# Fitting a minibinder to a CYTH domain

A phenylalanine on a β-strand, flanked by lysines and arginines, marks this site on a CYTH domain-containing protein from Bilateria.

Target sequence: MDLPSRNVEIKAKVRDFESIILKAEEMSGKEPIKLNQKDIFYHSFCRENRLKLRDENGCGTLISYSRPDLEGPKLSKYKKCQVNDPSALSAVLEDALGVKGVVKKQRFLFLVGQTRIHIDQVEGLGNFMELEVGLRDTQSVEEGQVIAQELMSQLGVSETDLLAGAYMDMMQKHSETVSI

Starting minibinder, 75 residues: GKSKKEIYDNALDDYEDFMEVFEAYGEGIDVFALAKNINLSSLSKEELEAFLELFKKNANYPEQYEELKEYVESQ

Co-folded model of the target and the binder:
């Protein structure tokens, strides 16, 4: 079992998609890795769990999940099944259960040094970005924050567009969140 | 009619799906558009009111709550 890694995360709304893509390409020196992700949510008769199918570039995952328990401490639970033919499974599940909703996005992934940059176009919902600075064992959170802020500046991301939430290694802290 | 348990269970189903998407992007997401993408209009008025109560009690996003309340009232 791998130990949890430490990272510093920034999430932001993207106002000018074309601009941030060009800047990320310049920073990485490479074309992005493109992922087309479609989540199909189905009606479910199981009262404890929800069901969705994720199709990511033709690679399917059927996911049973439950979200926060509204009474007392509970664990989020996910069970996953890999699916070779998500289009065919989607047709079957649509007939058997009906489709509740669909969320589509295109994700553009760039690697810049120790940082993963995700730029997401979520159809009908908005454009977003995420920086994930992987900390080396010898680096502090503060050093990671400096790296993240420098990359934000290069990408043209304003502090006014930042969204709540940066994530810390849970091995080091229990419920601590690092936000920039 | 539906029982109180059925109303709550149906609202909870949609709440869980809504929150699966909402929590990925938080305050940045357009809650009206998300409500449409998760097809909240298929819920009865009573179920939508239960959905709102779940969001108010558990999600703690007051601005998004008011926006969702406006959505529900428009249905």
């Amino acid at each position: 079992m791998d130990l949890p890694s430490r990272n510093v995360e920034i999430k932001a709304k993207v106002r000018d998609f074309e601009s941030i893509i060009l800047k990320a390409e310049e920073m990485s020196g490479k074309e992005p890795i493109k992922l087309n992700q479609k989540d199909i949510f189905y009606h479910s008769f199981c009262r404890e769990n929800r069901l969705k199918l994720r199709d990511e570039n033709g690679c399917g995952t059927l996911i049973s999940y439950s979200r926060p328990d509204l009474e007392g401490p509970k664990l989020s639970k996910y069970k996953k099944c890999q699916v070779n033919d998500p289009s065919a499974l989607s047709a079957v599940l649509e007939d058997a259960l009906g489709v509740k909703g669909v969320v589509k996005k295109q994700r553009f992934l760039f690697l810049v040094g120790q940082t993963r940059i995700h730029i997401d176009q979520v159809e009908g919902l908005g454009n977003f970005m995420e920086l994930e600075v992987g900390l080396r064992d010898t680096q502090s959170v503060e050093e990671g924050q400096v790296i993240a802020q420098e990359l934000m500046s290069q990408l043209g991301v304003s502090e006014t567009d930042l969204l709540a939430g940066a994530y810390m290694d849970m091995m080091q802290k229990h419920s601590e969140t690092v936000s920039i | 009619g539906k029982s109180k348990k059925e109303i709550y269970d149906n609202a909870l189903d949609d709440y869980e799906d809504f929150m699966e998407v909402f929590e990925a992007y938080g305050e940045g997401i357009d809650v009206f558009a998300l409500a449409k993408n998760i097809n909240l209009s298929s819920l009865s008025k009573e179920e939508l009111e239960a959905f709102l109560e779940l969001f108010k009690k558990n999600a703690n996003y007051p601005e998004q709550y008011e926006e969702l309340k406006e959505y529900v009232e428009s249905q």

All structures and binding outcomes here are computed predictions, and none comes from an experiment.

That phenylalanine is target Phe41. The binder lays helix 1 across it, pointing acidic side chains at target Arg47, Arg50, Lys52, Arg67 and Lys100, while a loop and helix 2 cover target Leu125. Each step alters the template, meaning the best binder so far.

## 1. Asp9Phe and Ile38Phe

In helix 1, Asp9 grazes target Arg47; in helix 2, Ile38 rests on target Phe41. By the model, the variant is far more likely to bind, and it becomes the template. Phe9 lies against target Arg67, and Phe38 spans target Phe41, Lys100 and Gly101. The rings probably bury more surface, though their contributions cannot be separated.

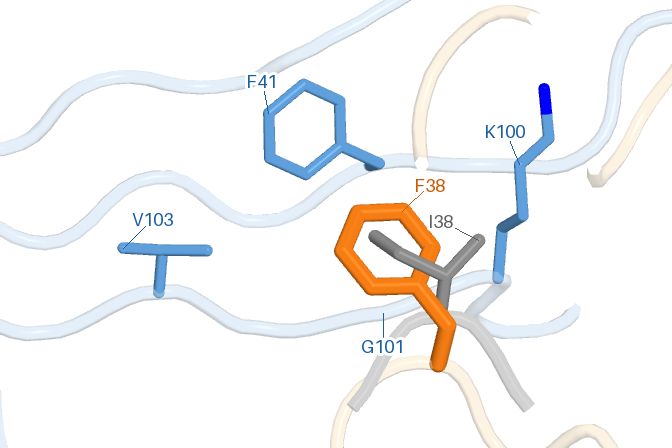
Ile38Phe, with the old side chain gray, the new one orange, and target Phe41, Lys100, Gly101 and Val103 blue. In every panel, a dashed line is a polar contact in that particular model; the text goes by what most predictions agree on, which may be fewer bonds.

## 2. Asp13Glu and Ile29Val

Asp13 in helix 1 forms salt bridges with target Arg67 and Lys100, and the loop's Ile29 touches target Leu125. The model rates binding less likely, so the template stays. Glu13 reaches target His43 and Ser44 but loses both bridges, while Val29 makes no lasting contact. Even conservative changes of length seem to disturb the fit.

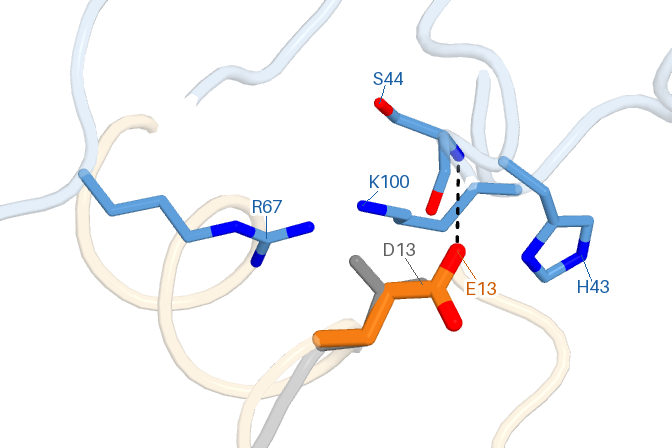
Asp13Glu among target His43, Ser44, Arg67 and Lys100.

## 3. Asp14Tyr and Phe38Val

Asp14 in helix 1 skims target His43 and Lys100; Phe38 covers target Phe41, Lys100 and Gly101. Predicted less likely to bind, this pair is dropped. Tyr14 leans on target Lys100, but Val38 no longer reaches target Phe41, which may cost more than the tyrosine adds.

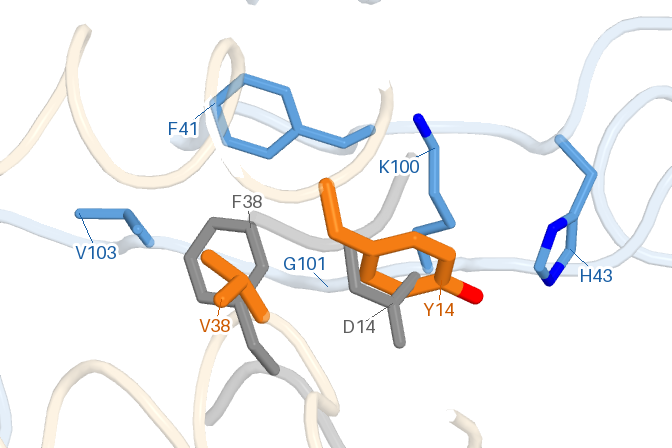
Phe38Val and Asp14Tyr near target Phe41, His43, Lys100 and Gly101.

## 4. Leu12Ile and Leu34Ala

Leu12 in helix 1 brushes target Leu70, and Leu34 in helix 2 sits against target Leu125. Binding becomes far less likely by the model, and neither change is kept. The variant cannot be placed reliably on the target. Alanine plausibly leaves a hydrophobic gap, although β-branched isoleucine could also unsettle helix 1.

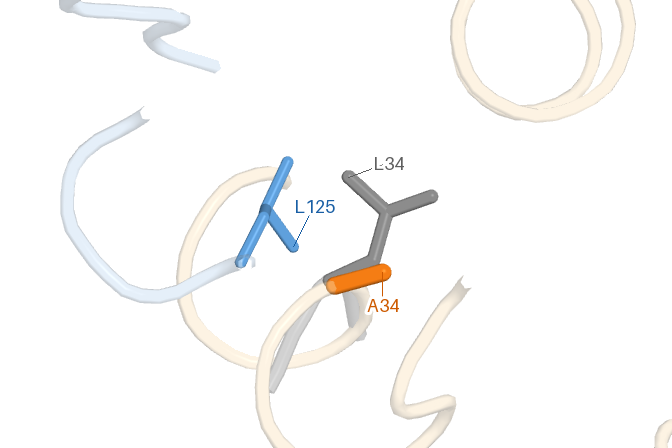
Leu34Ala beside target Leu125.

## 5. Asp17Ile and Phe38Tyr

Asp17 in helix 1 pairs with target Arg50 and Lys100 and hydrogen-bonds to target Tyr65. Like Phe38, it also touches target Phe41. The template stands, as the model finds this variant far less likely to bind and gives it no dependable pose. Isoleucine cannot sustain the polar network, a likely cause, but the added tyrosine hydroxyl may also fit poorly.

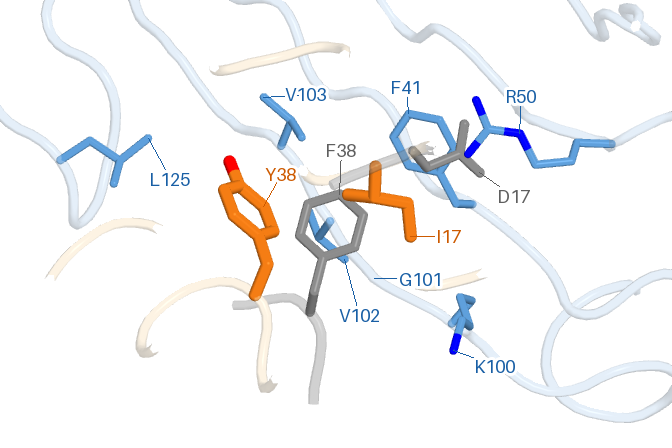
Asp17Ile and Phe38Tyr near target Phe41, Arg50, Lys100 and Gly101.

## 6. Glu27Val and Leu34Ile

The loop's Glu27 only just reaches target Leu162 and Ala164, while Leu34 meets target Leu125. The result is less likely to bind in the model and is set aside. Val27 grazes target Leu163, and Ile34 still meets target Leu125. The contacts do not explain the decline.

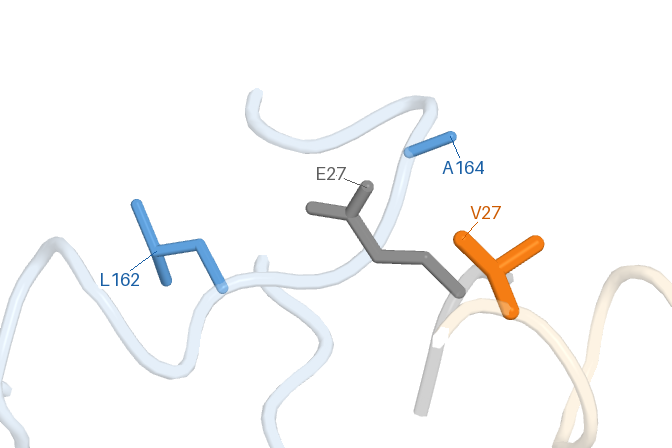
Glu27Val beside target Leu162 and Ala164.

## 7. Phe9Glu and Phe38Ile

Phe9 rests on target Arg67, and Phe38 on target Phe41, Lys100 and Gly101. Replacing both makes binding far less likely by the model, so the rings stay. Glu9 forms a salt bridge with target Arg47, Ile38 lacks the contact with target Gly101, and binder Asp13 switches to target Arg47 and Arg50. New charge pairs apparently cannot make up for the lost aromatic packing.

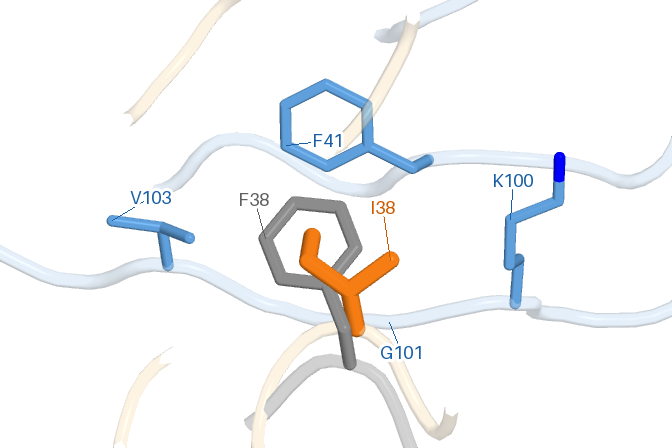
Phe38Ile against target Phe41, Lys100, Gly101 and Val103.

## 8. Asp13Glu and Leu34Met

Asp13 bridges target Arg67 and Lys100, and Leu34 contacts target Leu125. The model judges the pair less likely to bind, leaving the template unchanged. Met34 keeps its partner, but Glu13 again gives up its salt bridges and bonds to the backbone of target Ser44. As in step 2, binder Phe9 leaves target Arg67. The repetition casts suspicion on glutamate without isolating it.

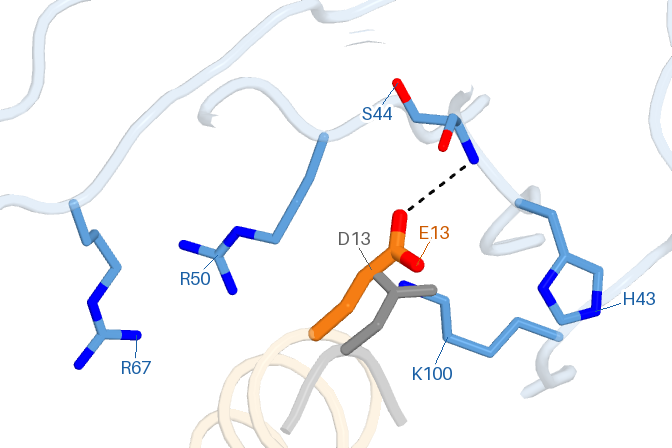
Asp13Glu with target His43, Ser44, Arg50, Arg67 and Lys100.

## 9. Asp14Phe and Asp17Lys

Asp14 lightly touches target His43 and Lys100, while Asp17 links target Arg50, Tyr65 and Lys100. This variant is far less likely to bind, by the model, and is discarded. No trustworthy pose emerges. Lysine would bring positive charge between two basic residues, so repulsion is a reasonable guess.

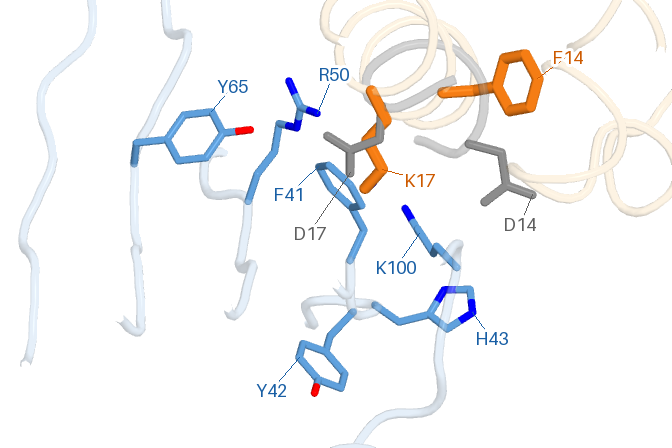
Asp17Lys and Asp14Phe near target His43, Arg50, Tyr65 and Lys100.

## 10. Ala24Asp and Asn37Ile

Ala24 in helix 1 grazes target Lys11, and Asn37 in helix 2 hydrogen-bonds to the backbone of target Val102. The model makes this design more likely to bind, and both changes enter the template. Asp24 forms a backbone hydrogen bond with target Lys11, while Ile37 settles on target Leu125, perhaps usefully extending the hydrophobic patch. Binder Phe9 now rests on target Arg47 instead of Arg67.

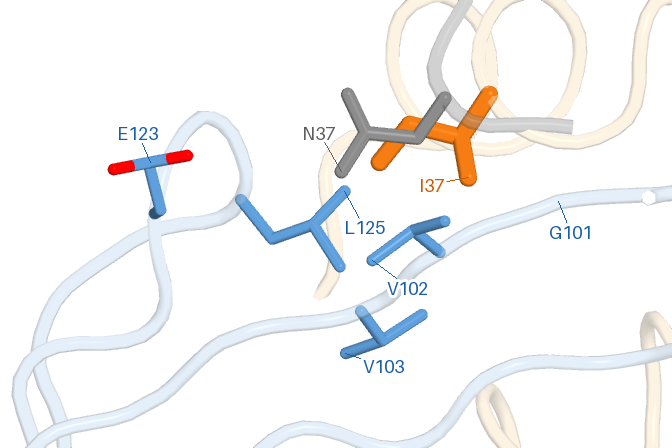
Asn37Ile near target Val102, Glu123 and Leu125.

## 11. Gly28Ser and Ile29Asn

In the loop, Gly28 skims target Lys13, Leu125, Phe128 and Leu163, and Ile29 lies on target Leu125. Binding is predicted to be less likely, so neither change carries forward. Ser28 remains marginal and Asn29 finds no stable partner. As with valine in step 2, losing the contact with target Leu125 may be the cost.

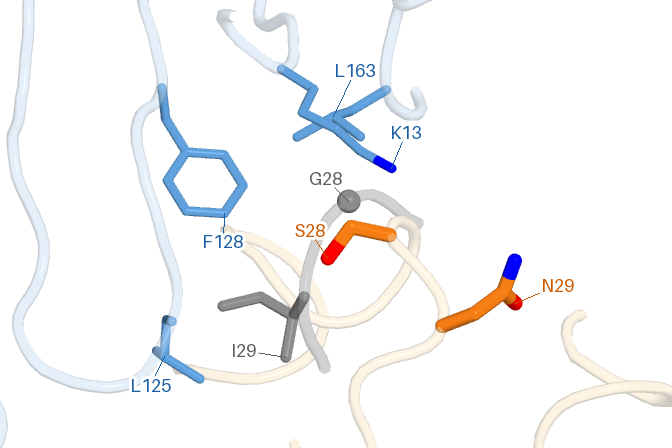
Gly28Ser and Ile29Asn beside target Lys13, Leu125, Phe128 and Leu163.

## 12. Gly28Asp and Leu34Arg

Gly28 brushes the surface around target Leu125, which Leu34 contacts directly. By the model, the variant is far less likely to bind, and the template holds. Its placement is too uncertain to read contacts. Both changes put charge beside hydrophobic residues, where shedding water would probably be costly.

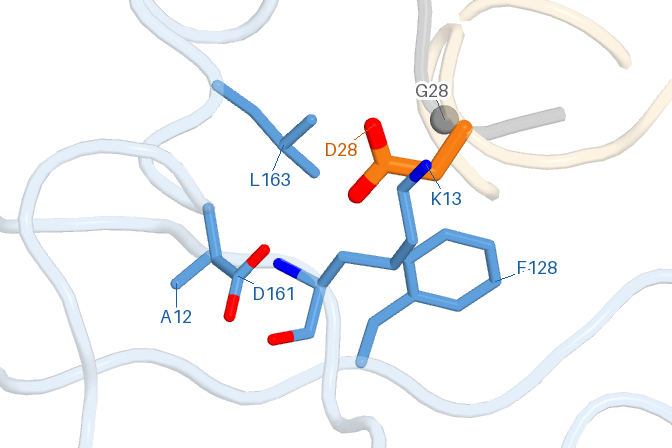
Gly28Asp, with the variant laid onto the template's pose, near target Lys13, Phe128, Asp161 and Leu163.

## 13. Phe9Asp and Ile37Asn

Phe9 lies along target Arg47, and Ile37 against target Leu125. Restoring the starting residues leaves the design far less likely to bind in the model, so the template is retained. Asp9 pairs with target Arg47 and Asn37 regains target Val102, while binder Tyr25 loses its hydrogen bond to target Asp120. Nonpolar packing seems worth more at one or both positions.

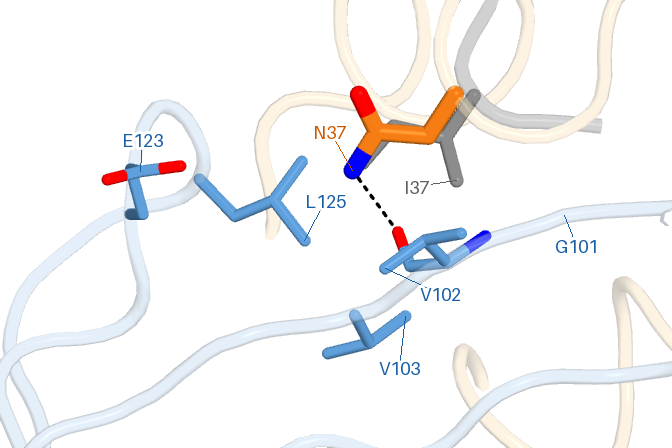
Ile37Asn near target Val102, Glu123 and Leu125.

## 14. Phe9Gln and Asp30Glu

Phe9 contacts target Arg47, and the loop's Asp30 grazes target Leu125. The model finds the variant about as likely to bind, and the template stays. Gln9 only brushes target Arg47, and Glu30 has no persistent contact. The ring at position 9 may therefore be dispensable, hinting that steps 7 and 13 suffered from their helix 2 changes or from an acid at position 9.

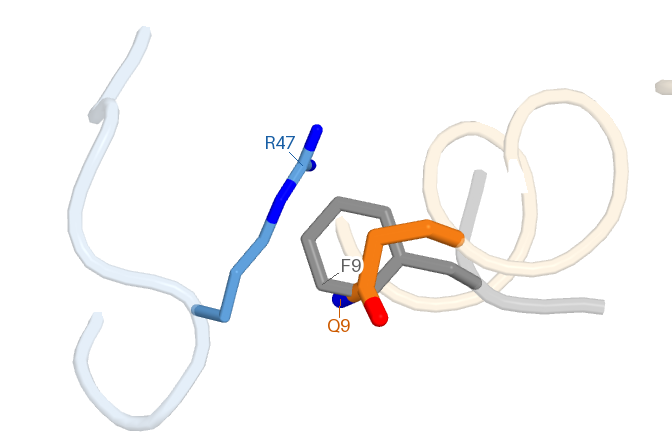
Phe9Gln beside target Arg47.

## 15. Asp14Phe and Asn58Tyr

Asp14 now forms a salt bridge with target Lys100. In helix 3, Asn58 touches target Leu70 and makes a backbone hydrogen bond with target Lys74. More likely to bind by the model, this variant becomes the template. Phe14 covers target His43 and Lys100, and Tyr58 lies on target Leu70 and Glu71; either ring could help by burying surface. Since Phe14 is tolerated here, Lys17 is the likelier culprit in step 9.

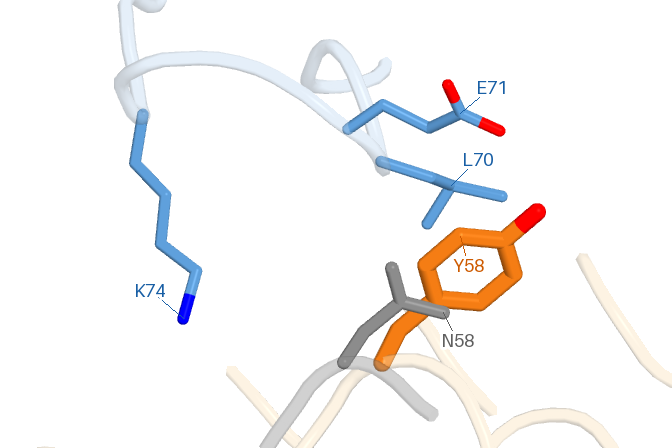
Asn58Tyr with target Leu70, Glu71 and Lys74.

## The final design

The best design carries Asp9Phe, Asp14Phe, Ala24Asp, Asn37Ile, Ile38Phe and Asn58Tyr. By the model it is far more likely to bind than the start, and its interface is predicted with confidence.

Final sequence: GKSKKEIYFNALDFYEDFMEVFEDYGEGIDVFALAKIFNLSSLSKEELEAFLELFKKYANYPEQYEELKEYVESQ

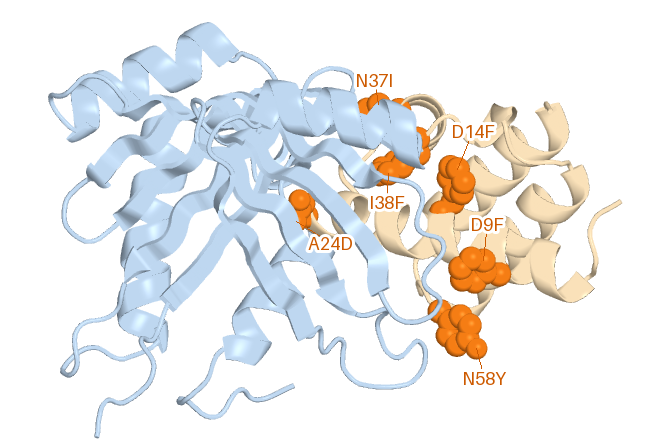
The final complex, with the target pale blue, the binder pale orange and the changed side chains as orange spheres.

## What this target wants

The predictions favor an acidic face on helix 1, with Asp13, Glu16, Asp17 and Glu20 meeting target Arg50, Lys52, Arg67 and Lys100. Beside it they favor hydrophobic cover: Val21 and Phe38 on target Phe41, and Leu34 and Ile37 on target Leu125, with Ile29 nearby. Binder Tyr25, never varied, hydrogen-bonds to target Lys105 and Asp120. Aromatic rings suit binder positions 14 and 58, while position 9 accepts phenylalanine or glutamine.

Because changes come in pairs, preferences at single positions remain inferences. The predictions argue against replacing binder Asp17, lengthening Asp13, shrinking Phe38, putting smaller or polar residues at position 29, substituting Leu34, or bringing charge to positions 28 and 34.